# Reading the interface between a minibinder and a PemK-like protein

The binder covered a patch of β-strands and neighbouring loops on its target, a PemK-like protein. This surface mixed positively charged side chains with hydrophobic ones, and it offered exposed backbone groups for hydrogen bonding. The binder was a helical miniprotein of 78 residues.

Target sequence: MHEPEVYDVWLMRVEFPDHPGVGKIRPVIVTRVEGDRVSGIVVKVTSVTTWNGPGDVPLLDWRQEGLYKPSVARCSQRFWFGDGDLLKYFGRLSLRDANDLDAGLDATGDIPPHRQSRP

Starting binder sequence: GKKIKKILEKFLDKIENAGEEELSDKFFDNFFKFMRENKKKVEKLIEHDKKVAEKYEKAQERMLNVKPEAFKELLKYD

In silico complex, binder last:
Amino acid sequence: MHEPEVYDVWLMRVEFPDHPGVGKIRPVIVTRVEGDRVSGIVVKVTSVTTWNGPGDVPLLDWRQEGLYKPSVARCSQRFWFGDGDLLKYFGRLSLRDANDLDAGLDATGDIPPHRQSRP
Amino acid sequence: GKKIKKILEKFLDKIENAGEEELSDKFFDNFFKFMRENKKKVEKLIEHDKKVAEKYEKAQERMLNVKPEAFKELLKYD
């Protein structure tokens, strides 16, 4: 079992905006791991590469990072994860993508992560 | 509409519940053809119909373990 680390790419259930309790499995990137080593914060990864919102970080090395298509880390969309929420490890960000992620997180400030509903 | 929902639910139930021998390459080819031909209606159902969304999530989890190459087609993250 792989413990989560910052800059990891994982699959996780992420609920849809505006529809709590309804979601799908999608890639996320770990941005923080709590002292319990099983919970923390992720950002959403999206394959929509044409929307240039604040904190959008193109993942230039997405192939080596385990992703299936050109992808963007959306640093403005942050979620708590807990024990058992991370379903499958895909890989880890390259150094340059991790540096860009840090810049994207800094650019979006302290956006509170969402706590997801689990009915 | 309702016909598409029923067909989608049947596919998703089989992915969740059938034995691995029933989840053939031909089964997944048919499933993914259905998904592509009905993309907008399927996306709306997954996003807005709670029963379909729950079945879709369970199907994603099983496919990740049973048929990881085919799982790539099911991973929509737009």

The target's strands supplied Leu11, Arg13, the stretch from Gly23 to Arg26, Lys88 and Phe90, while its loops added Phe16, His19, Val22, Ser47, Tyr68 and Lys69. The binder's helix 3 ended beside target Phe16 and His19, and helix 4 ran past Val22, Lys24 and Ile25. Helix 5 and the binder's tail reached Leu11, Arg26, Ser47 and Tyr68.

All structures and binding effects described here were computed, not measured, and remain predictions however plausible they seem. Each mutant was made from, and compared with, the best design up to that point, called the reference. Replacements always refer to the binder.

## 1. p.Gln60Met

The replacement p.Gln60Met, in helix 4, was predicted to weaken binding. Gln60 had rested against target Ile25 and hydrogen-bonded to its backbone. Methionine is similar in length but lacks the amide, so losing that bond was a likely cause, although the mutant could not be placed reliably on the target. The starting design remained the reference.

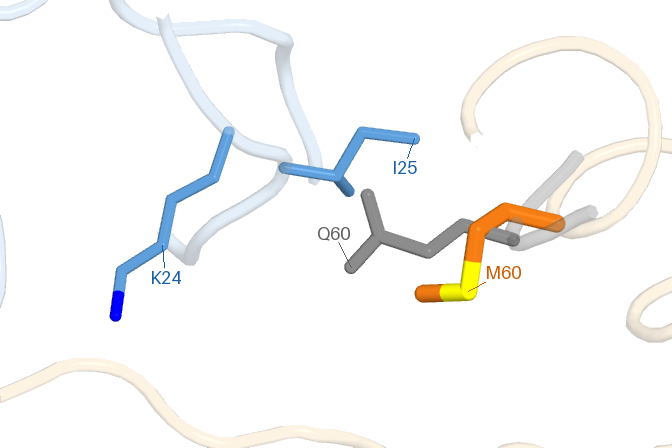
Close-up of p.Gln60Met, with the old side chain in gray, the new one in orange and target Lys24 and Ile25 in blue. Each close-up shows one of several predicted models, with close polar atoms joined by dashes; the discussion ignores those that don't recur across predictions.

## 2. p.Leu64Gly

Further along helix 4, p.Leu64Gly was predicted to be deleterious and was not kept. Leucine had lain against target Leu11 and Lys88, and the mutant gave no trustworthy model of the complex. Glycine removes the hydrophobic side chain and also makes a helix more flexible, either of which could have contributed.

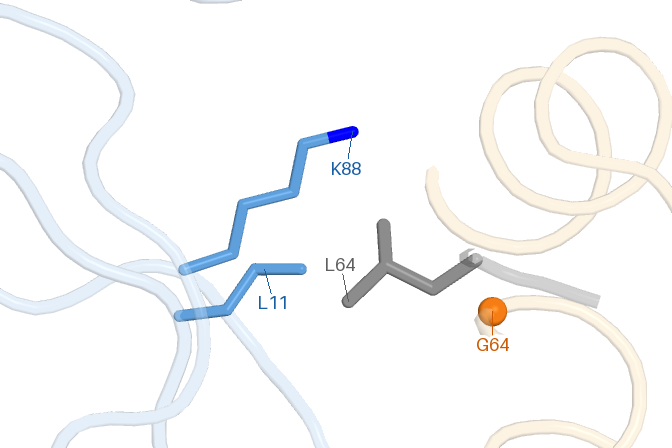
The site of p.Leu64Gly beside target Leu11 and Lys88.

## 3. p.His48Asn

The helix 3 mutant p.His48Asn was predicted to bind more tightly, and it became the reference. Histidine had packed against target His19 and hydrogen-bonded to it, whereas asparagine only grazed it, so the local contacts did not explain the gain.

Elsewhere, binder Glu54 met target Val22, and binder Glu57 gained a hydrogen bond to the Gly23 backbone. These may have outweighed the losses, which included a backbone hydrogen bond from binder Lys76 to target Lys24.

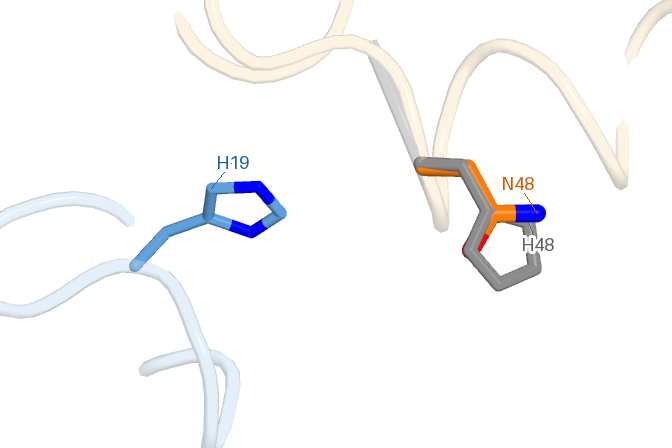
The replacement p.His48Asn near target His19, with the old binder laid onto the new pose.

## 4. p.Glu47Gln, p.Lys50Pro and p.Leu64Arg

Together, p.Glu47Gln, p.Lys50Pro and p.Leu64Arg were predicted to impair binding severely, and none was retained. In the reference, Glu47 of helix 3 had brushed target Phe16 and His19, while in helix 4 Lys50 contacted His19 and Val22, and Leu64 contacted Leu87. The mutant's position on the target was uncertain. Proline may have disturbed helix 4, or arginine may have suited a hydrophobic site poorly, but the effects could not be separated.

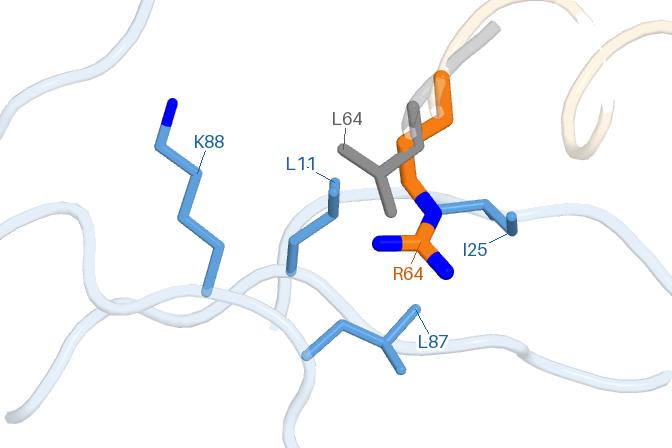
A view of p.Leu64Arg among target Leu11, Ile25, Leu87 and Lys88.

## 5. p.Leu75Phe

In helix 5, p.Leu75Phe was predicted to destabilize the complex, so leucine stayed. Leu75 had nestled among target Leu11, Tyr68 and Phe90. Phenylalanine still touched Leu11 and Tyr68 but exchanged Phe90 for Pro27. Since both side chains are hydrophobic, the difference probably lay in shape, with the branched leucine fitting better than a larger, flat ring.

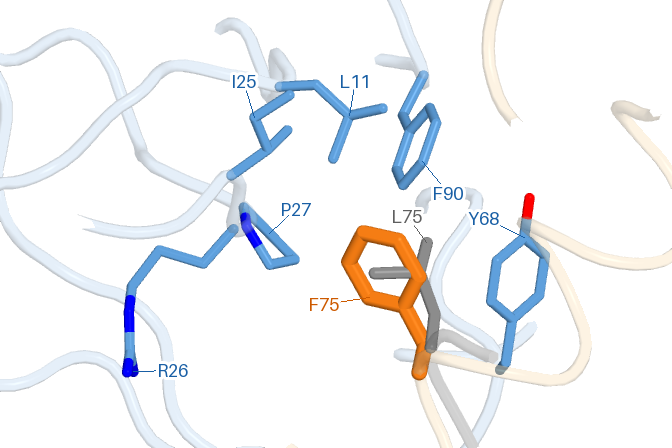
The replacement p.Leu75Phe with surrounding target residues, including Leu11, Pro27, Tyr68 and Phe90.

## 6. p.Ala18Gly

The loop replacement p.Ala18Gly was predicted to be neutral, and the reference was unchanged. Neither residue made a lasting contact with the target, which was consistent with a methyl group mattering little here.

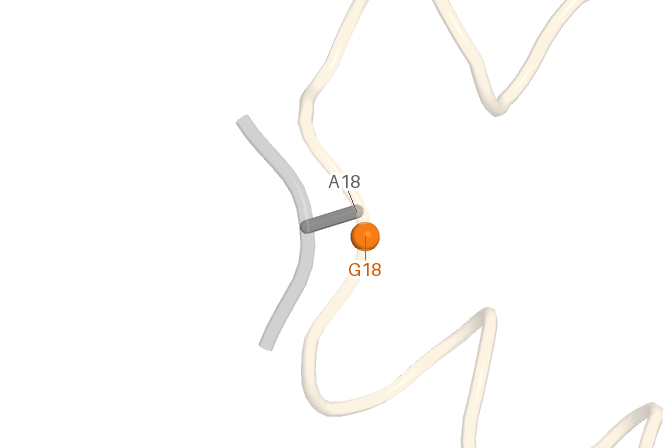
The site of p.Ala18Gly, with no target residue close enough to be drawn.

## 7. p.Lys72Glu

Reversing a charge in helix 5 with p.Lys72Glu was predicted to strengthen binding. Glutamate preserved lysine's packing against target Tyr68 and added a salt bridge to target Lys88. Binder Lys76 also settled against Tyr68. Pairing an acid with the target's lysine was the simplest explanation, and Glu72 was carried forward.

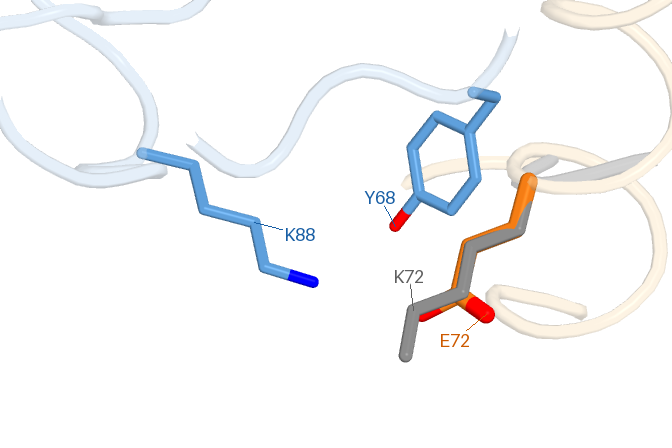
Close-up of p.Lys72Glu with target Tyr68 and Lys88.

## 8. p.Lys39Pro

The replacement p.Lys39Pro, in helix 3, was predicted to be beneficial and joined the reference. Lys39 had sat near the similarly charged target Lys69, whereas proline made no persistent contact. Binder Glu47 also gained a salt bridge to target Arg26. Proline often strains helices, so the benefit may have come from relieved repulsion and the new bridge more than from proline itself.

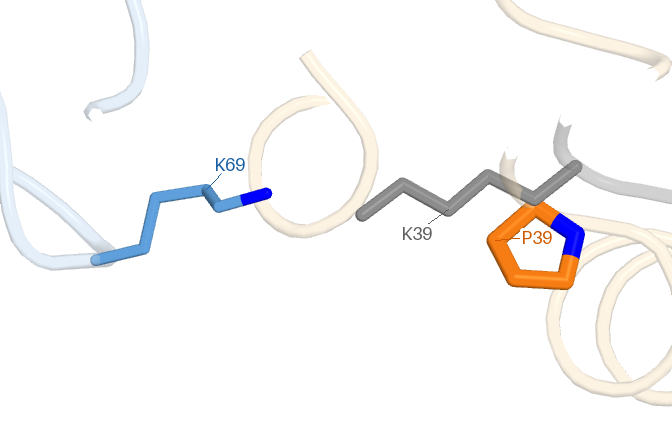
The site of p.Lys39Pro and target Lys69.

## 9. p.Ile46Arg

With p.Ile46Arg in helix 3, the binder was predicted to bind much more weakly. Isoleucine had only lightly touched target Phe16 and Lys24, and no dependable arrangement emerged for the mutant. A long, positive side chain near Lys24 might have been repelled, though there were no reliable contacts to confirm this. Ile46 was retained.

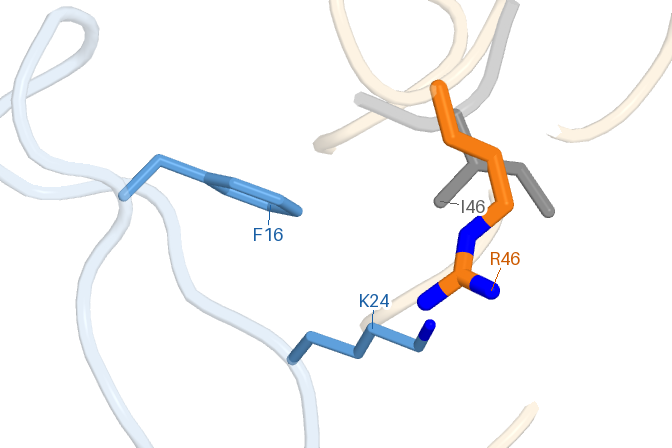
The replacement p.Ile46Arg near target Phe16 and Lys24, with the mutant laid onto the earlier design's pose.

## 10. p.Glu57Arg

The helix 4 charge reversal p.Glu57Arg was predicted to be strongly deleterious and was discarded. Glu57 had formed a salt bridge with target Arg13 and a hydrogen bond to the Gly23 backbone. Arginine merely leaned against Arg13, and binder Glu47 lost its salt bridges to target Lys24 and Arg26. The cost therefore seemed to extend beyond the broken local charge pair.

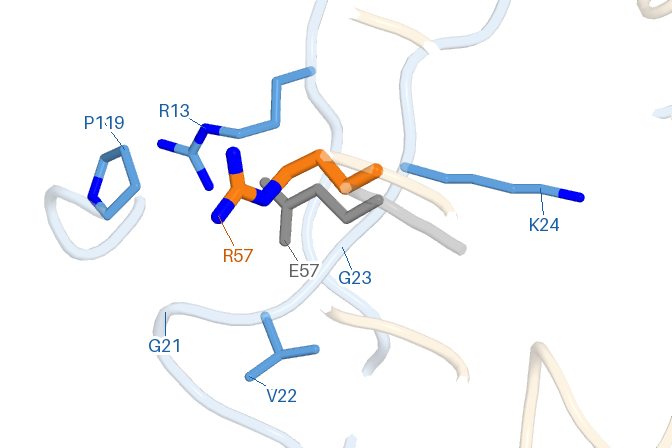
A view of p.Glu57Arg with target residues including Arg13, Val22, Gly23 and Lys24.

## 11. p.Asp49His, p.Lys50Gln and p.Glu72Leu

Combining p.Asp49His, p.Lys50Gln and p.Glu72Leu was predicted to destabilize the complex greatly, so the reference stood. Binder loop residue 49 lost its faint contact with target His19, while Gln50 packed against His19 and Val22 as lysine had. Leu72 kept target Tyr68 and reached Phe90 but could not form the salt bridge to Lys88. Binder Glu47 also lost its bridges. The missing charge pairs were a plausible cause, though no single replacement could be blamed.

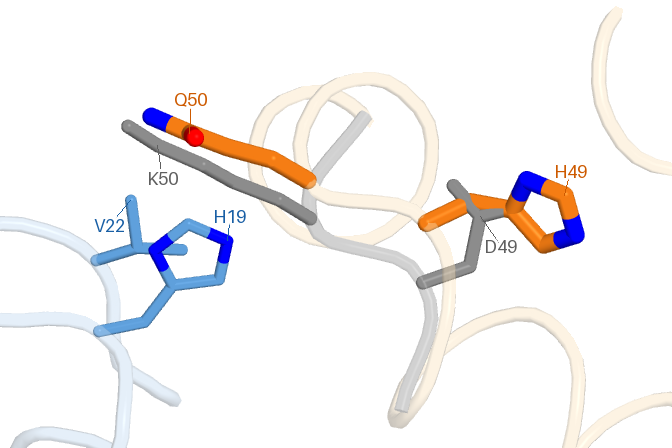
The replacements p.Lys50Gln and p.Asp49His beside target His19 and Val22.

## 12. p.Glu57Gln

Exchanging acid for amide with p.Glu57Gln was predicted to impair binding, and glutamate stayed. Glutamine preserved the packing against target Arg13 and Gly23 and the backbone hydrogen bond, but lost the salt bridge to Arg13. The bridges from binder Glu47 disappeared again. The predicted order at position 57, negative ahead of neutral ahead of positive, suggested that charge itself mattered.

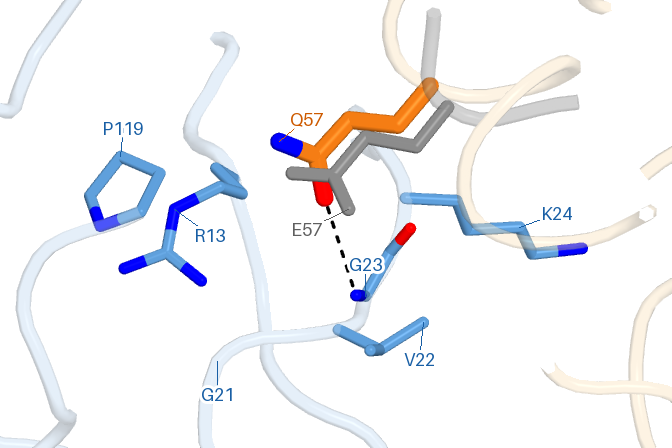
Close-up of p.Glu57Gln with target residues including Arg13 and Gly23.

## 13. p.Gln60Arg

The mutant p.Gln60Arg was predicted to bind far more weakly and was set aside. Arginine still hydrogen-bonded to the backbone of target Ile25, but it lost glutamine's packing there and brought a positive charge close to target Lys24. The binder shifted, gaining contacts through Glu57 and Glu61 while losing the Glu47 salt bridges. Taken with the methionine mutant, this suggested that the site favored a side chain both polar and uncharged.

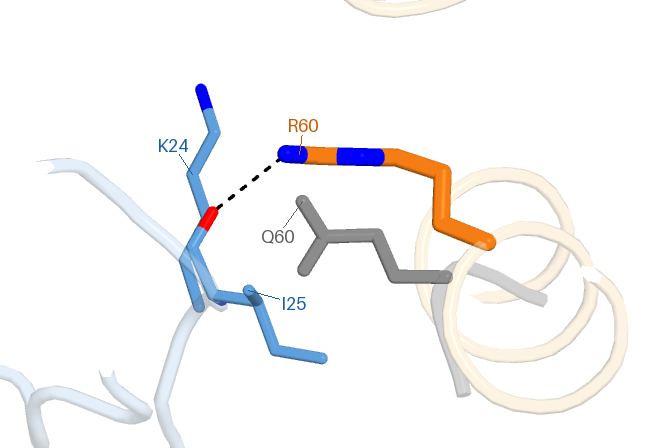
The site of p.Gln60Arg next to target Lys24 and Ile25.

## 14. p.Glu72His

Back in helix 5, p.Glu72His was predicted to weaken binding sharply. Histidine packed against target Tyr68 and hydrogen-bonded to Tyr68 and Lys88, but the salt bridge was gone. Binder Glu47 also lost its bridge to target Arg26, and binder Glu57 its packing against Arg13. Hydrogen bonds apparently could not substitute for the negative charge, and Glu72 remained.

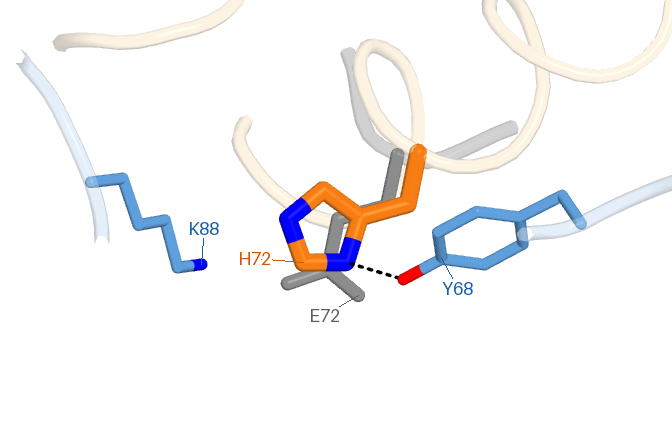
A view of p.Glu72His with target Tyr68 and Lys88.

## 15. p.Glu54Tyr, p.Lys76Arg and p.Asp78Gln

As a group, p.Glu54Tyr, p.Lys76Arg and p.Asp78Gln were predicted to improve binding, and all entered the reference. Tyr54 in helix 4 lay against target Val22, as glutamate had. Arg76 in helix 5 stayed on target Tyr68 but lost a backbone hydrogen bond to Lys69, while binder Glu72 no longer packed against Tyr68.

At the binder's tail, Gln78 traded aspartate's salt bridge with target Lys24 for packing against that residue and a hydrogen bond to the Ile25 backbone. Its own backbone still bonded to target Ser47. These new contacts may have helped, but this mutant alone could not apportion the credit.

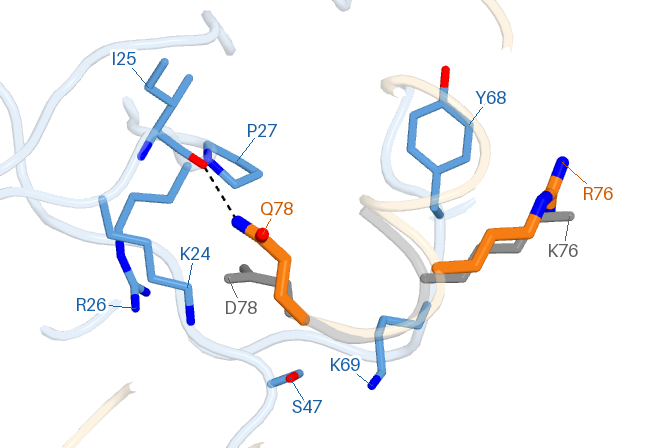
The replacements p.Asp78Gln and p.Lys76Arg with target residues including Lys24, Ile25, Ser47, Tyr68 and Lys69.

## 16. p.Glu61Lys

In helix 4, p.Glu61Lys was predicted to leave binding essentially unchanged and was not adopted. Glutamate had scarcely reached target Ile25, and lysine came near the positive target Arg13 at no evident cost. A flexible side chain at the rim of an interface may be screened by water well enough to tolerate such a neighbour.

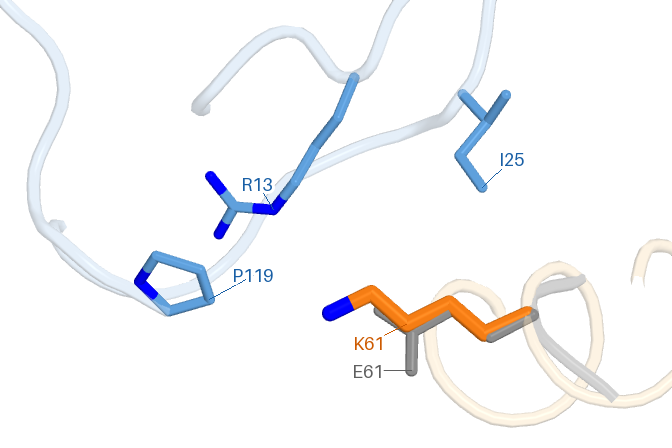
Close-up of p.Glu61Lys with target Arg13, Ile25 and Pro119.

## 17. p.Gln78Glu

Returning an acidic side chain to the tail with p.Gln78Glu was predicted to be deleterious, so Gln78 stayed. Glutamate formed a salt bridge with target Lys24 but gave up the packing there and the hydrogen bonds to Ile25 and Ser47. An amide can donate a hydrogen bond to a backbone carbonyl and a carboxylate cannot, which may explain why glutamine fared better even beside a lysine.

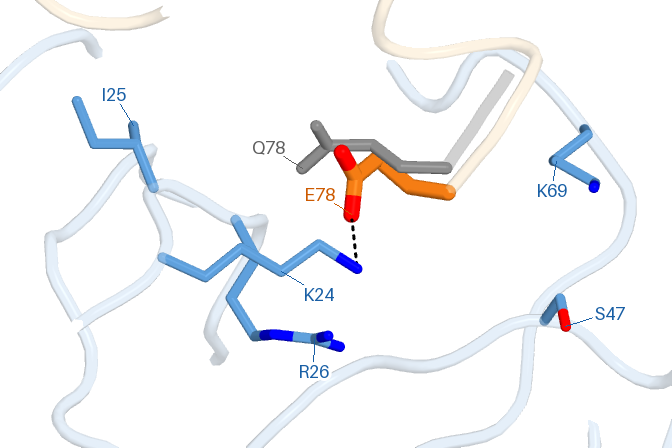
The site of p.Gln78Glu among target Lys24, Ile25, Arg26, Ser47 and Lys69.

## 18. p.Ile46Tyr, p.Glu61Asp and p.Gln78Asn

The mutant carrying p.Ile46Tyr, p.Glu61Asp and p.Gln78Asn was predicted to bind much more weakly and was not kept. Asn78 reproduced glutamine's contacts, and Asp61 remained marginal to target Ile25. Tyr46 kept isoleucine's contact with target Lys24 and added packing against Phe16 and a backbone hydrogen bond to His19.

Other contacts formed with that target loop, but binder Glu47 lost its salt bridges and Tyr54 left target Val22. The bulky Tyr46 may have rearranged this region, although its effect was not isolated.

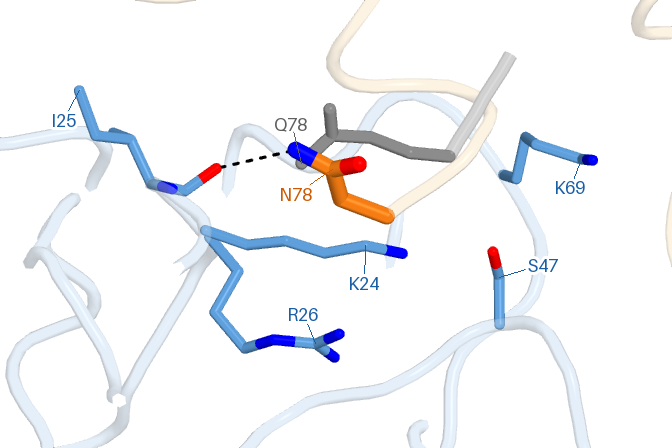
A view of p.Gln78Asn with target Lys24, Ile25, Arg26, Ser47 and Lys69.

## The resulting design and what the target favored

Mutant 15 was the best design overall and was predicted to bind far more tightly than the starting binder. It carried p.Lys39Pro, p.His48Asn, p.Glu54Tyr, p.Lys72Glu, p.Lys76Arg and p.Asp78Gln.

Final binder sequence: GKKIKKILEKFLDKIENAGEEELSDKFFDNFFKFMRENPKKVEKLIENDKKVAYKYEKAQERMLNVKPEAFEELLRYQ

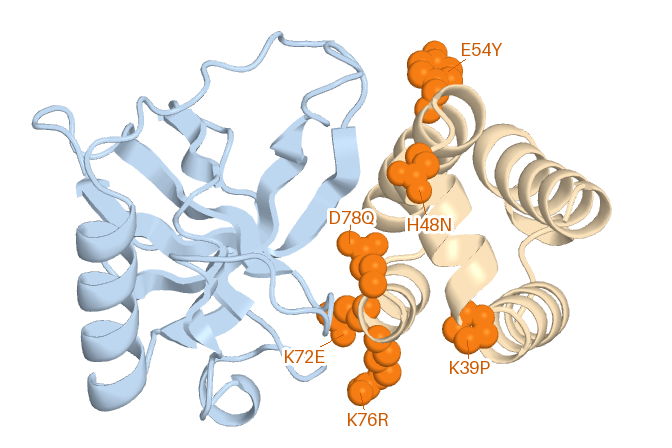
The whole final complex, with the target in pale blue, the binder in pale orange and the side chains that differ from the start as orange spheres.

The predictions favored acids placed opposite the target's basic residues: binder Glu57 facing Arg13, and Glu72 facing Lys88. The bridges from binder Glu47 to Lys24 and Arg26 were lost in several poorer mutants, though that position was never changed alone. Near the backbone of target Ile25, the preference was instead for uncharged glutamine, at binder positions 60 and 78.

For hydrophobic packing, the predictions favored binder Leu64 against target Leu11, and Leu75 against Tyr68 and Phe90. Binder Phe71, which was never varied, covered Leu11 and Ile25. Isoleucine at position 46 and asparagine at 48 were preferred to the larger residues tried.

The predictions argued against arginine at binder positions 46, 57 and 60, lysine at 39, and the loss of either acid at 57 or 72. They also disfavored methionine at 60, glycine at 64, phenylalanine at 75 and glutamate at 78. Even on this positively charged surface, an added salt bridge was not favored when it displaced packing and backbone hydrogen bonds.